# Mutating a nanobody against a Planctomycetia plasmid stabilization protein

The target is a plasmid stabilization protein from Planctomycetia: MNGRISKRRAAERDLVDVFHYYLSKKTLKTARGFLTQAEATFERLAKMPSLGTRYHLPGRDDVEVRYMPISRFRMYIVFYRPATDGVEILRVIHGARDIESLAGLHPG

The starting nanobody, numbered sequentially along its chain, is: QVQLQESGGGLVQAGGSLRLTCALSERISSRYIMGWFRQPPGKEREFVASLRWGDGSTHYTDSVKGRFTISRDNAENTLYLQMNSLKTEDTAVYYCAAGDYDFATLEHLFSYWGQGTQVTVSS

Here is the predicted structure of the unmutated complex.
Amino acid sequence: MNGRISKRRAAERDLVDVFHYYLSKKTLKTARGFLTQAEATFERLAKMPSLGTRYHLPGRDDVEVRYMPISRFRMYIVFYRPATDGVEILRVIHGARDIESLAGLHPG
Amino acid sequence: QVQLQESGGGLVQAGGSLRLTCALSERISSRYIMGWFRQPPGKEREFVASLRWGDGSTHYTDSVKGRFTISRDNAENTLYLQMNSLKTEDTAVYYCAAGDYDFATLEHLFSYWGQGTQVTVSS
């Protein structure tokens, strides 16, 4: 059974930004490798939405947000929520950033 | 299905300028990313610059920042690369590339390529 993967616009923007980072600093091959590993991680989460760690949003105990590092690019963290038939990818963020100040972690 | 055709390459002396043009065969959605890549003699193809069609935001490889400018003309359905202060190491075949960053096609970023245009910078 393959779960569905949807991405918020902010997550799409995050992926493209990291792709460009690797394009400018490494190679097209590495930049594509990041996207391949991100997609593989999303597929794992869609099959098993509870796999990531619960992230507690202040003031929103009724909202389930989870996170997991991207395979082979573990400095980048996927934030997602389980959905009825898969997952919704919320953000893809470098783990050194101030996560709580970032927009786009709200469920839509 | 979009086809890309580069033009504007040629021979130029170091310190000179060239403007490359990429004509698109059809209008593209705001979710496309366009880019310029180059392949120097005996080397792998490398990234030069990109532009998000929808909002016009740009990215550049470090070696061209301040010298090259990527831009677009929505009405003419055309992408440009203005190359100033050219150096001999800028010698390469330059390729226009495009891809749709829609969720379902994310791995297709820069999947459409032109034929290339030669830029040769002499000392």
């Amino acid at each position: 059974m393959n779960g569905r993967i949807s991405k918020r616009r902010a997550a799409e923007r995050d992926l493209v930004d990291v792709f460009h980072y690797y394009l400018s600093k490494k190679t097209l091959k590495t930049a594509r490798g990041f996207l391949t590993q991100a997609e593989a991680t999303f597929e794992r989460l869609a099959k098993m939405p509870s796999l990531g760690t619960r992230y507690h949003l202040p003031g929103r105990d009724d909202v389930e947000v989870r996170y997991m590092p991207i395979s082979r690019f573990r400095m980048y963290i996927v934030f997602y929520r389980p959905a009825t038939d898969g997952v919704e990818i919320l953000r893809v963020i470098h783990g050194a950033r101030d996560i709580e100040s970032l927009a786009g972690l709200h469920p839509g | 299905q979009v086809q890309l055709q580069e033009s504007g390459g040629g021979l130029v002396q170091a310190g000179g300028s060239l403007r490359l043009t990429c004509a698109l065969s059809e209008r593209i959605s705001s979710r496309y990313i366009m880019g310029w890549f180059r392949q120097p003699p005996g080397k792998e193809r490398e990234f030069v610059a990109s532009l998000r069609w929808g909002d016009g935001s740009t990215h550049y490889t470090d070696s061209v920042k301040g010298r090259f400018t990527i831009s677009r003309d929505n009405a003419e359905n055309t992408l440009y690369l203005q190359m100033n202060s050219l150096k001999t190491e800028d010698t390469a075949v330059y390729y226009c590339a495009a891809g749709d960053y829609d969720f379902a096609t994310l791995e297709h970023l820069f999947s459409y390529w032109g034929q290339g245009t030669q830029v040769t910078v002499s000392s």

All structures and effects on binding described here are computational predictions, not measurements.

## F103I and F110N

In the starting design, the first baseline, binder F103 in CDR3 grazes target K7 and E39, while binder F110 rests on target F19 and makes a backbone hydrogen bond with R32. Computed binding goes down sharply. No reliable pose emerges, so the loss of aromatic packing is only a possible cause.

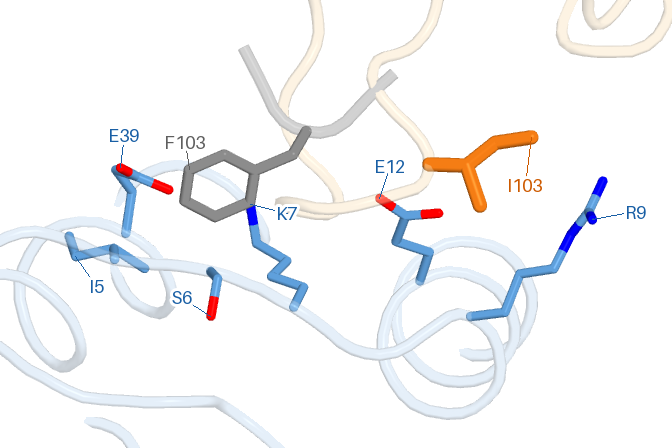
F103I laid onto the earlier pose near target K7, E12 and E39, with the old side chain gray, the new one orange and target residues blue. These views use one predicted model apiece and draw its polar contacts as dashes; only those that persist from model to model count as bonds in the text.

## R52Y and F103Y

Binder R52, in CDR2, sits near the like-charged target R13, and binder F103 skims the surface. Computed binding is essentially unchanged, and the baseline stays. Neither tyrosine finds a lasting contact, and binder I33 leaves target V16, perhaps offsetting any relief from repulsion.

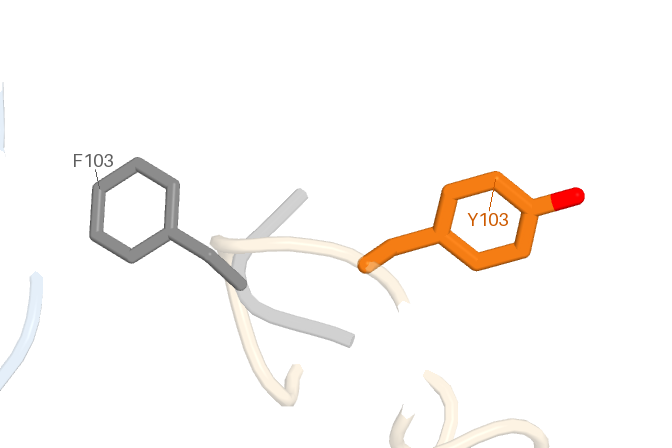
F103Y, with the old binder laid onto the new pose and no target residue near enough to draw.

## I33K and F103L

Binder I33, in CDR1, lies against target V16 and H20, whereas binder F103 is peripheral. The mutant comes out far behind in the prediction. It cannot be placed with confidence, possibly because lysine brings a charge into a largely nonpolar contact.

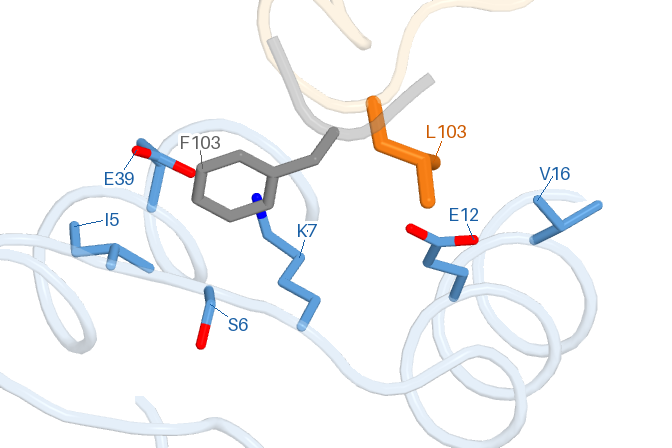
F103L beside target K7, E12, V16 and E39.

## G99I, Y101F and S111I

Of these CDR3 residues, only Y101 has a steady partner, target V16. Computed binding goes up, and the mutant becomes the baseline. Binder I99 now meets target F19, F101 spans target V16, F19 and L35, and I111 reaches target L28. Binder F103 also settles onto target E12 and V16, although F110 loses its contacts. Broader hydrophobic coverage of the helices probably explains the gain, which cannot be assigned to one mutation.

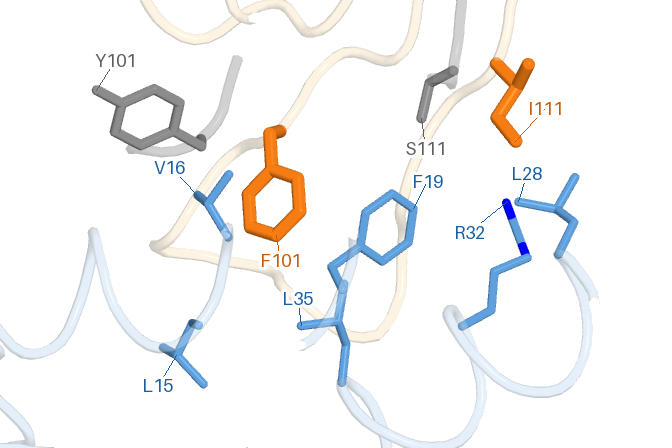
Y101F and S111I among target V16, F19, L28 and L35.

## S50E and F103P

Binder S50, in CDR2, hydrogen-bonds to target H20. Binder F103 now covers target E12, L15 and V16, with a backbone hydrogen bond to K7. This pair comes out behind in the prediction. Glutamate keeps the bond to target H20, but proline gives up target K7 and L15, suggesting that its compact ring is a poor substitute for phenylalanine.

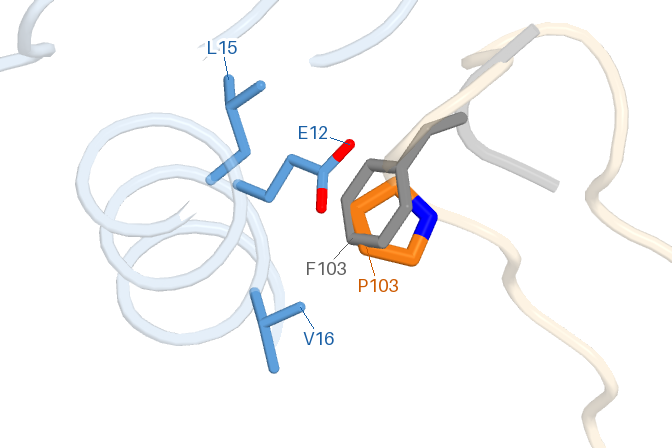
F103P beside target E12, L15 and V16.

## R31S, L106F and I111A

Binder R31, in CDR1, has no regular partner, while L106 and I111 touch target L35 and L28, respectively. Computed binding goes down steeply. The new phenylalanine adds target K7 and E39, but alanine only brushes target R32, and binder L109 leaves target F19. The lost hydrophobic packing probably outweighs the additions.

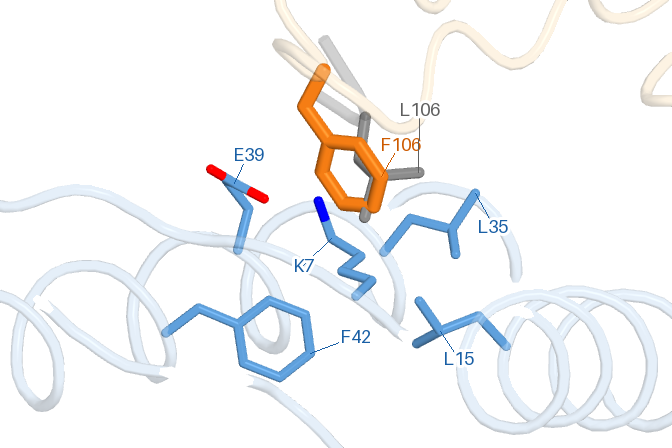
L106F among target K7, L15, L35, E39 and F42.

## S50E, F101Y and I111V

Binder S50 bonds to target H20, F101 covers target V16, F19 and L35, and I111 meets target L28. The prediction puts this mutant far behind. With no trustworthy pose, the cause is uncertain, though an added hydroxyl and a shorter side chain could both weaken hydrophobic packing.

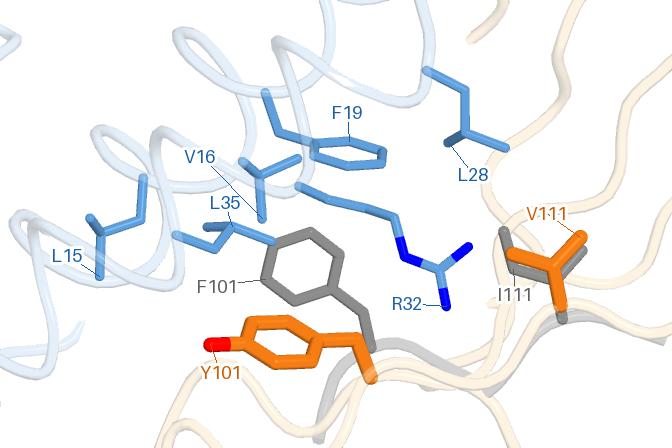
F101Y and I111V with target V16, F19, L28 and L35.

## R52F, F101L and F103Y

Binder R52 touches target V16 and forms a salt bridge with D17. Binder F101 and F103 together cover target E12, L15, V16, F19 and L35. Computed binding goes down. In a shifted pose, binder F52 keeps only target V16, L101 keeps only target L35, and Y103 scarcely reaches target E39. New salt bridges elsewhere apparently fail to replace the lost packing.

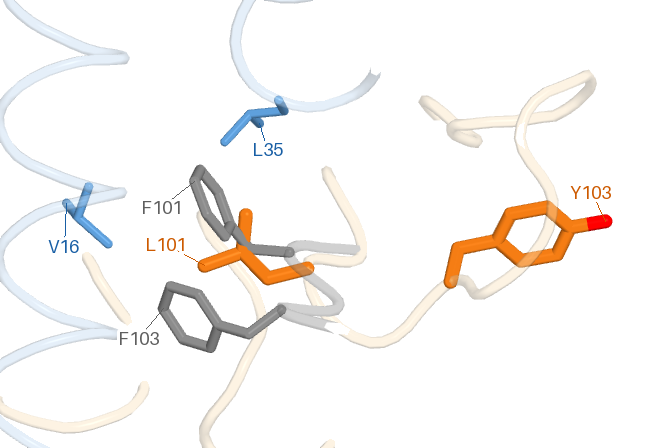
F103Y and F101L near target V16 and L35, with the old binder laid onto the new pose.

## E107D

Binder E107, in CDR3, lies close to two other acidic side chains, target E39 and E43. This single mutation comes out ahead in the prediction and is carried forward. Aspartate rests against target T36 and remains near E43 but not E39, so shortening the side chain probably eases repulsion. The gain comes despite binder R52 losing its salt bridge.

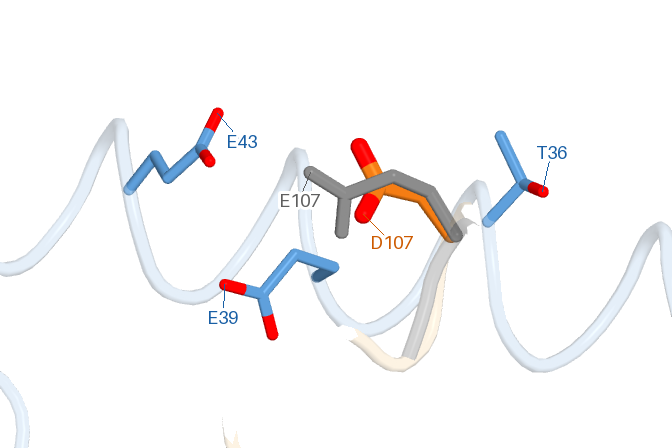
E107D beside target T36, E39 and E43.

## F101V, F103D and D107E

Binder F101 and F103 cover the patch around target V16, and binder D107 touches target T36. Computed binding goes down by a wide margin. Valine retains the old partners, but binder D103 disengages and E107 loses target T36. Replacing an aromatic ring with a carboxylate beside target E12 is a plausible contributor.

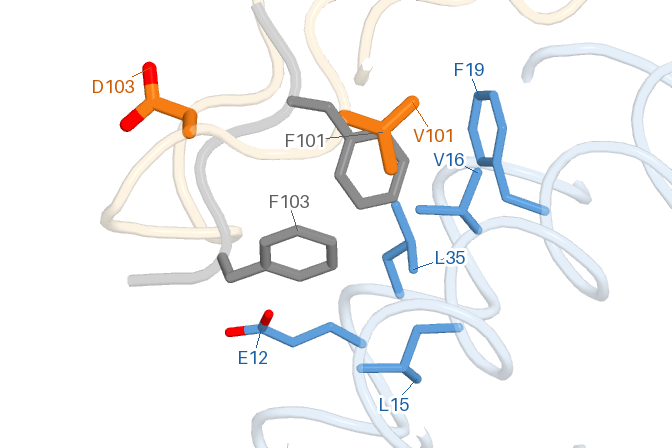
F101V and F103D among target E12, L15, V16, F19 and L35.

## F101V, D107L and L109V

Binder F101 and L109 share target F19 and L35, while binder D107 sits on target T36. The mutant falls behind in the prediction. Binder V101 touches only target L35, L107 meets target E39, and V109 contacts only target R32. Both valines may be too short here to cover target F19.

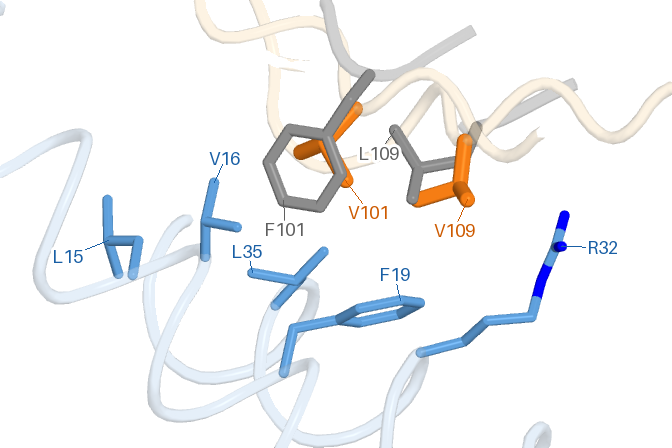
L109V and F101V near target V16, F19, R32 and L35.

## T58A, A104S and T105N

Binder T58, in CDR2, and T105, in CDR3, make no persistent contact, and A104 just grazes target E39. Computed binding goes up, so all three mutations join the baseline. Binder S104 and N105 only brush target E39, and A58 stays clear, so direct contacts do not explain the gain. It may be indirect, since binder I33 picks up target V16 and F19, and binder R52 regains its salt bridge.

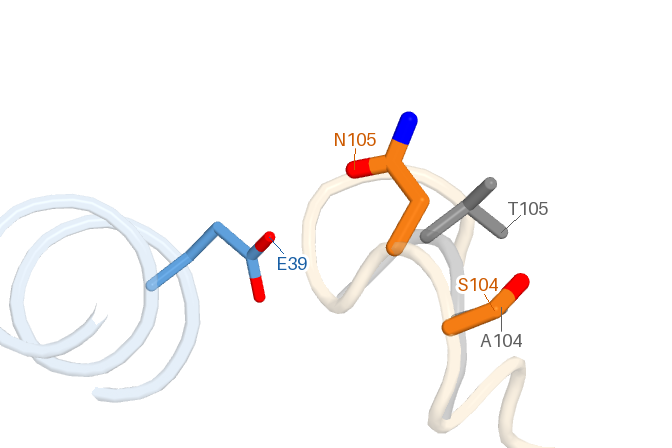
A104S and T105N beside target E39.

## R52S and L106F

Binder R52 engages target V16 and D17, and binder L106 nestles among target L15, L35, E39 and F42. In the prediction, this mutant comes out behind. Serine cannot keep the salt bridge, phenylalanine loses target F42, and binder D107 leaves target T36. The larger ring may fit this site less well.

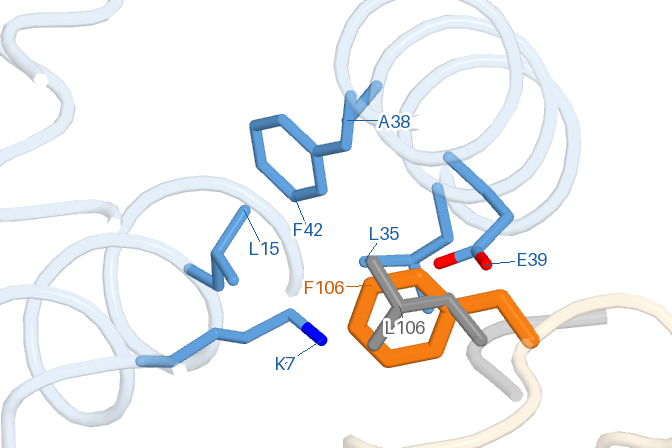
L106F among target L15, L35, E39 and F42.

## H59I and S104K

Binder H59, in CDR2, lies against target H20 and S24, while binder S104 lightly touches target E39. Computed binding goes down. Both replacements keep the same partners, and lysine gains no salt bridge, so the contacts leave the decline unexplained.

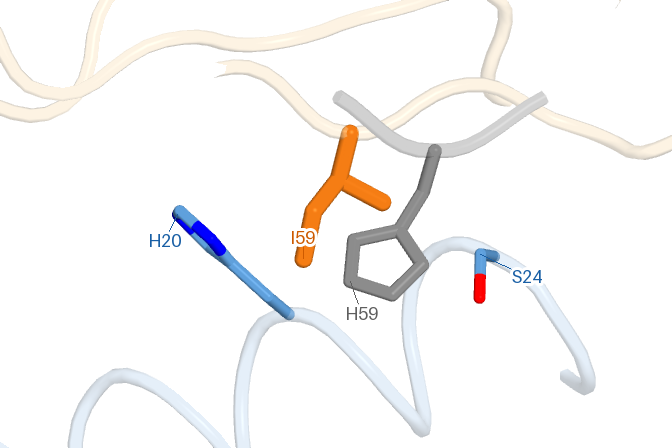
H59I beside target H20 and S24.

## R52H and D107A

Binder R52 contacts target V16 and D17, and binder D107 hydrogen-bonds to target T36. The mutant comes out ahead in the prediction and becomes the baseline. Histidine only skims target V16, while alanine stays against target T36 and adds a backbone hydrogen bond with E39. Binder L109 also recovers target R32 and L35. Removing a negative charge beside an acidic surface probably helps, though neither mutation is tested alone.

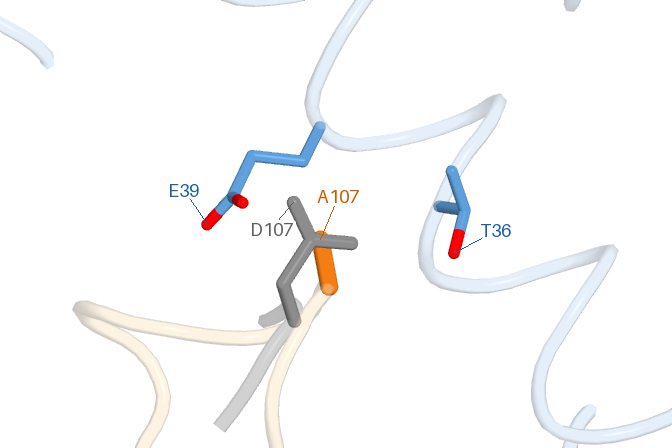
D107A beside target T36 and E39.

## I99G, F101Y and L106I

Binder I99 and F101 both cover target F19, while binder L106 touches target L35 and E39. Computed binding goes down sharply. The pose moves, glycine makes no stable contact, and isoleucine keeps only target L35. Tyrosine hydrogen-bonds to the backbone of target E12 but leaves F19 and L35. That polar bond appears to be poor compensation for the hydrophobic contact lost.

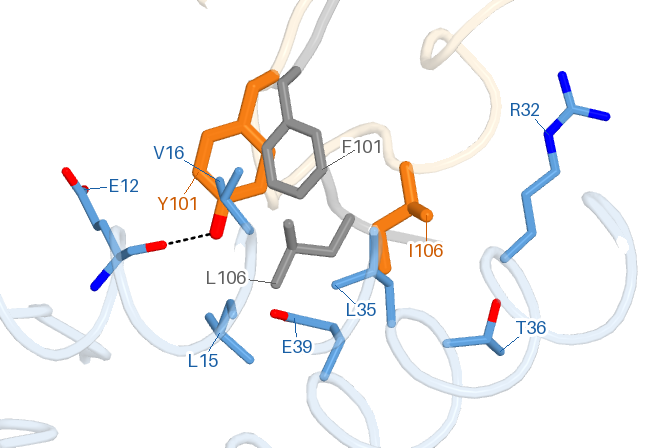
L106I and F101Y near target E12, V16, L35 and E39.

## S50T, F103L and S104N

Binder S50 bonds to target H20, F103 rests on target E12 and V16, and S104 grazes target E39. The prediction places this mutant behind. Threonine preserves the hydrogen bond and asparagine remains peripheral, but leucine misses target V16, which may account for the decline.

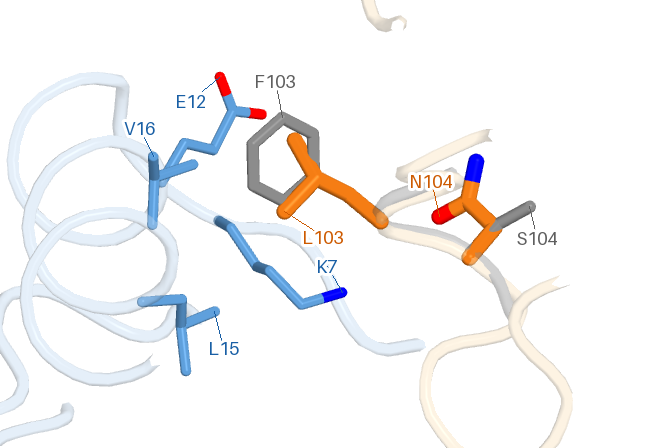
F103L and S104N near target K7, E12, L15 and V16.

## I33L, F103Y and N105Y

Binder I33 touches target F19 and H20, F103 engages target K7, E12 and V16, and N105 brushes target E39. Computed binding goes down. All these contacts survive, and leucine even adds target V16, so they offer no clear explanation.

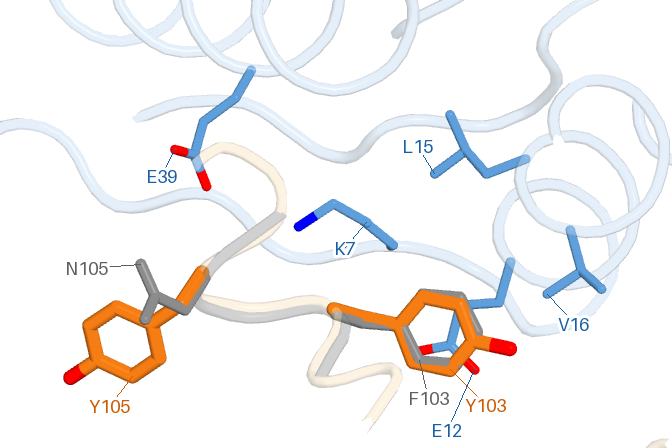
F103Y and N105Y with target K7, E12, V16 and E39.

## The design carrying R52H, T58A, G99I, Y101F, A104S, T105N, E107A and S111I

The best design overall comes out far ahead of the start in the prediction, with a confidently modelled interface: QVQLQESGGGLVQAGGSLRLTCALSERISSRYIMGWFRQPPGKEREFVASLHWGDGSAHYTDSVKGRFTISRDNAENTLYLQMNSLKTEDTAVYYCAAIDFDFSNLAHLFIYWGQGTQVTVSS

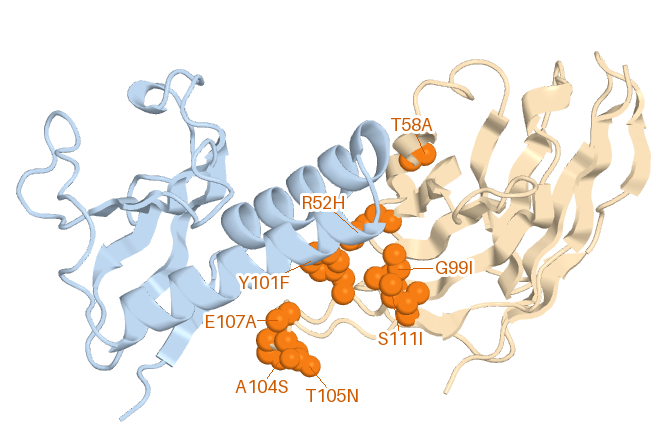
The final complex, with the target pale blue, the binder pale orange and side chains that differ from the start as orange spheres.

## What this target wants from a binder

The predictions favor broad hydrophobic coverage of the target's helices at V16, F19, L23, L28 and L35. Binder I99, F101, F103, L106, L109 and I111 in CDR3 supply much of it, supported by I33 and the framework residues F37, F47 and W113. Polar contacts complete the interface: binder S50 and H59 hydrogen-bond to target H20, and binder D62 forms a salt bridge with target K25. Near the acidic target E39 and E43, binder position 107 fares best with a small, uncharged side chain, while the salt bridge from position 52 appears dispensable.

The predictions disfavor mutants that shrink the binder's hydrophobic CDR3 side chains, put a charge at 33 or 103, or replace L106 with phenylalanine or isoleucine. Once binder positions 101 and 103 are both engaged, phenylalanine fares better there than tyrosine. Most of these preferences are inferred from mutations made together, and only the benefit of shortening binder E107 to aspartate is isolated.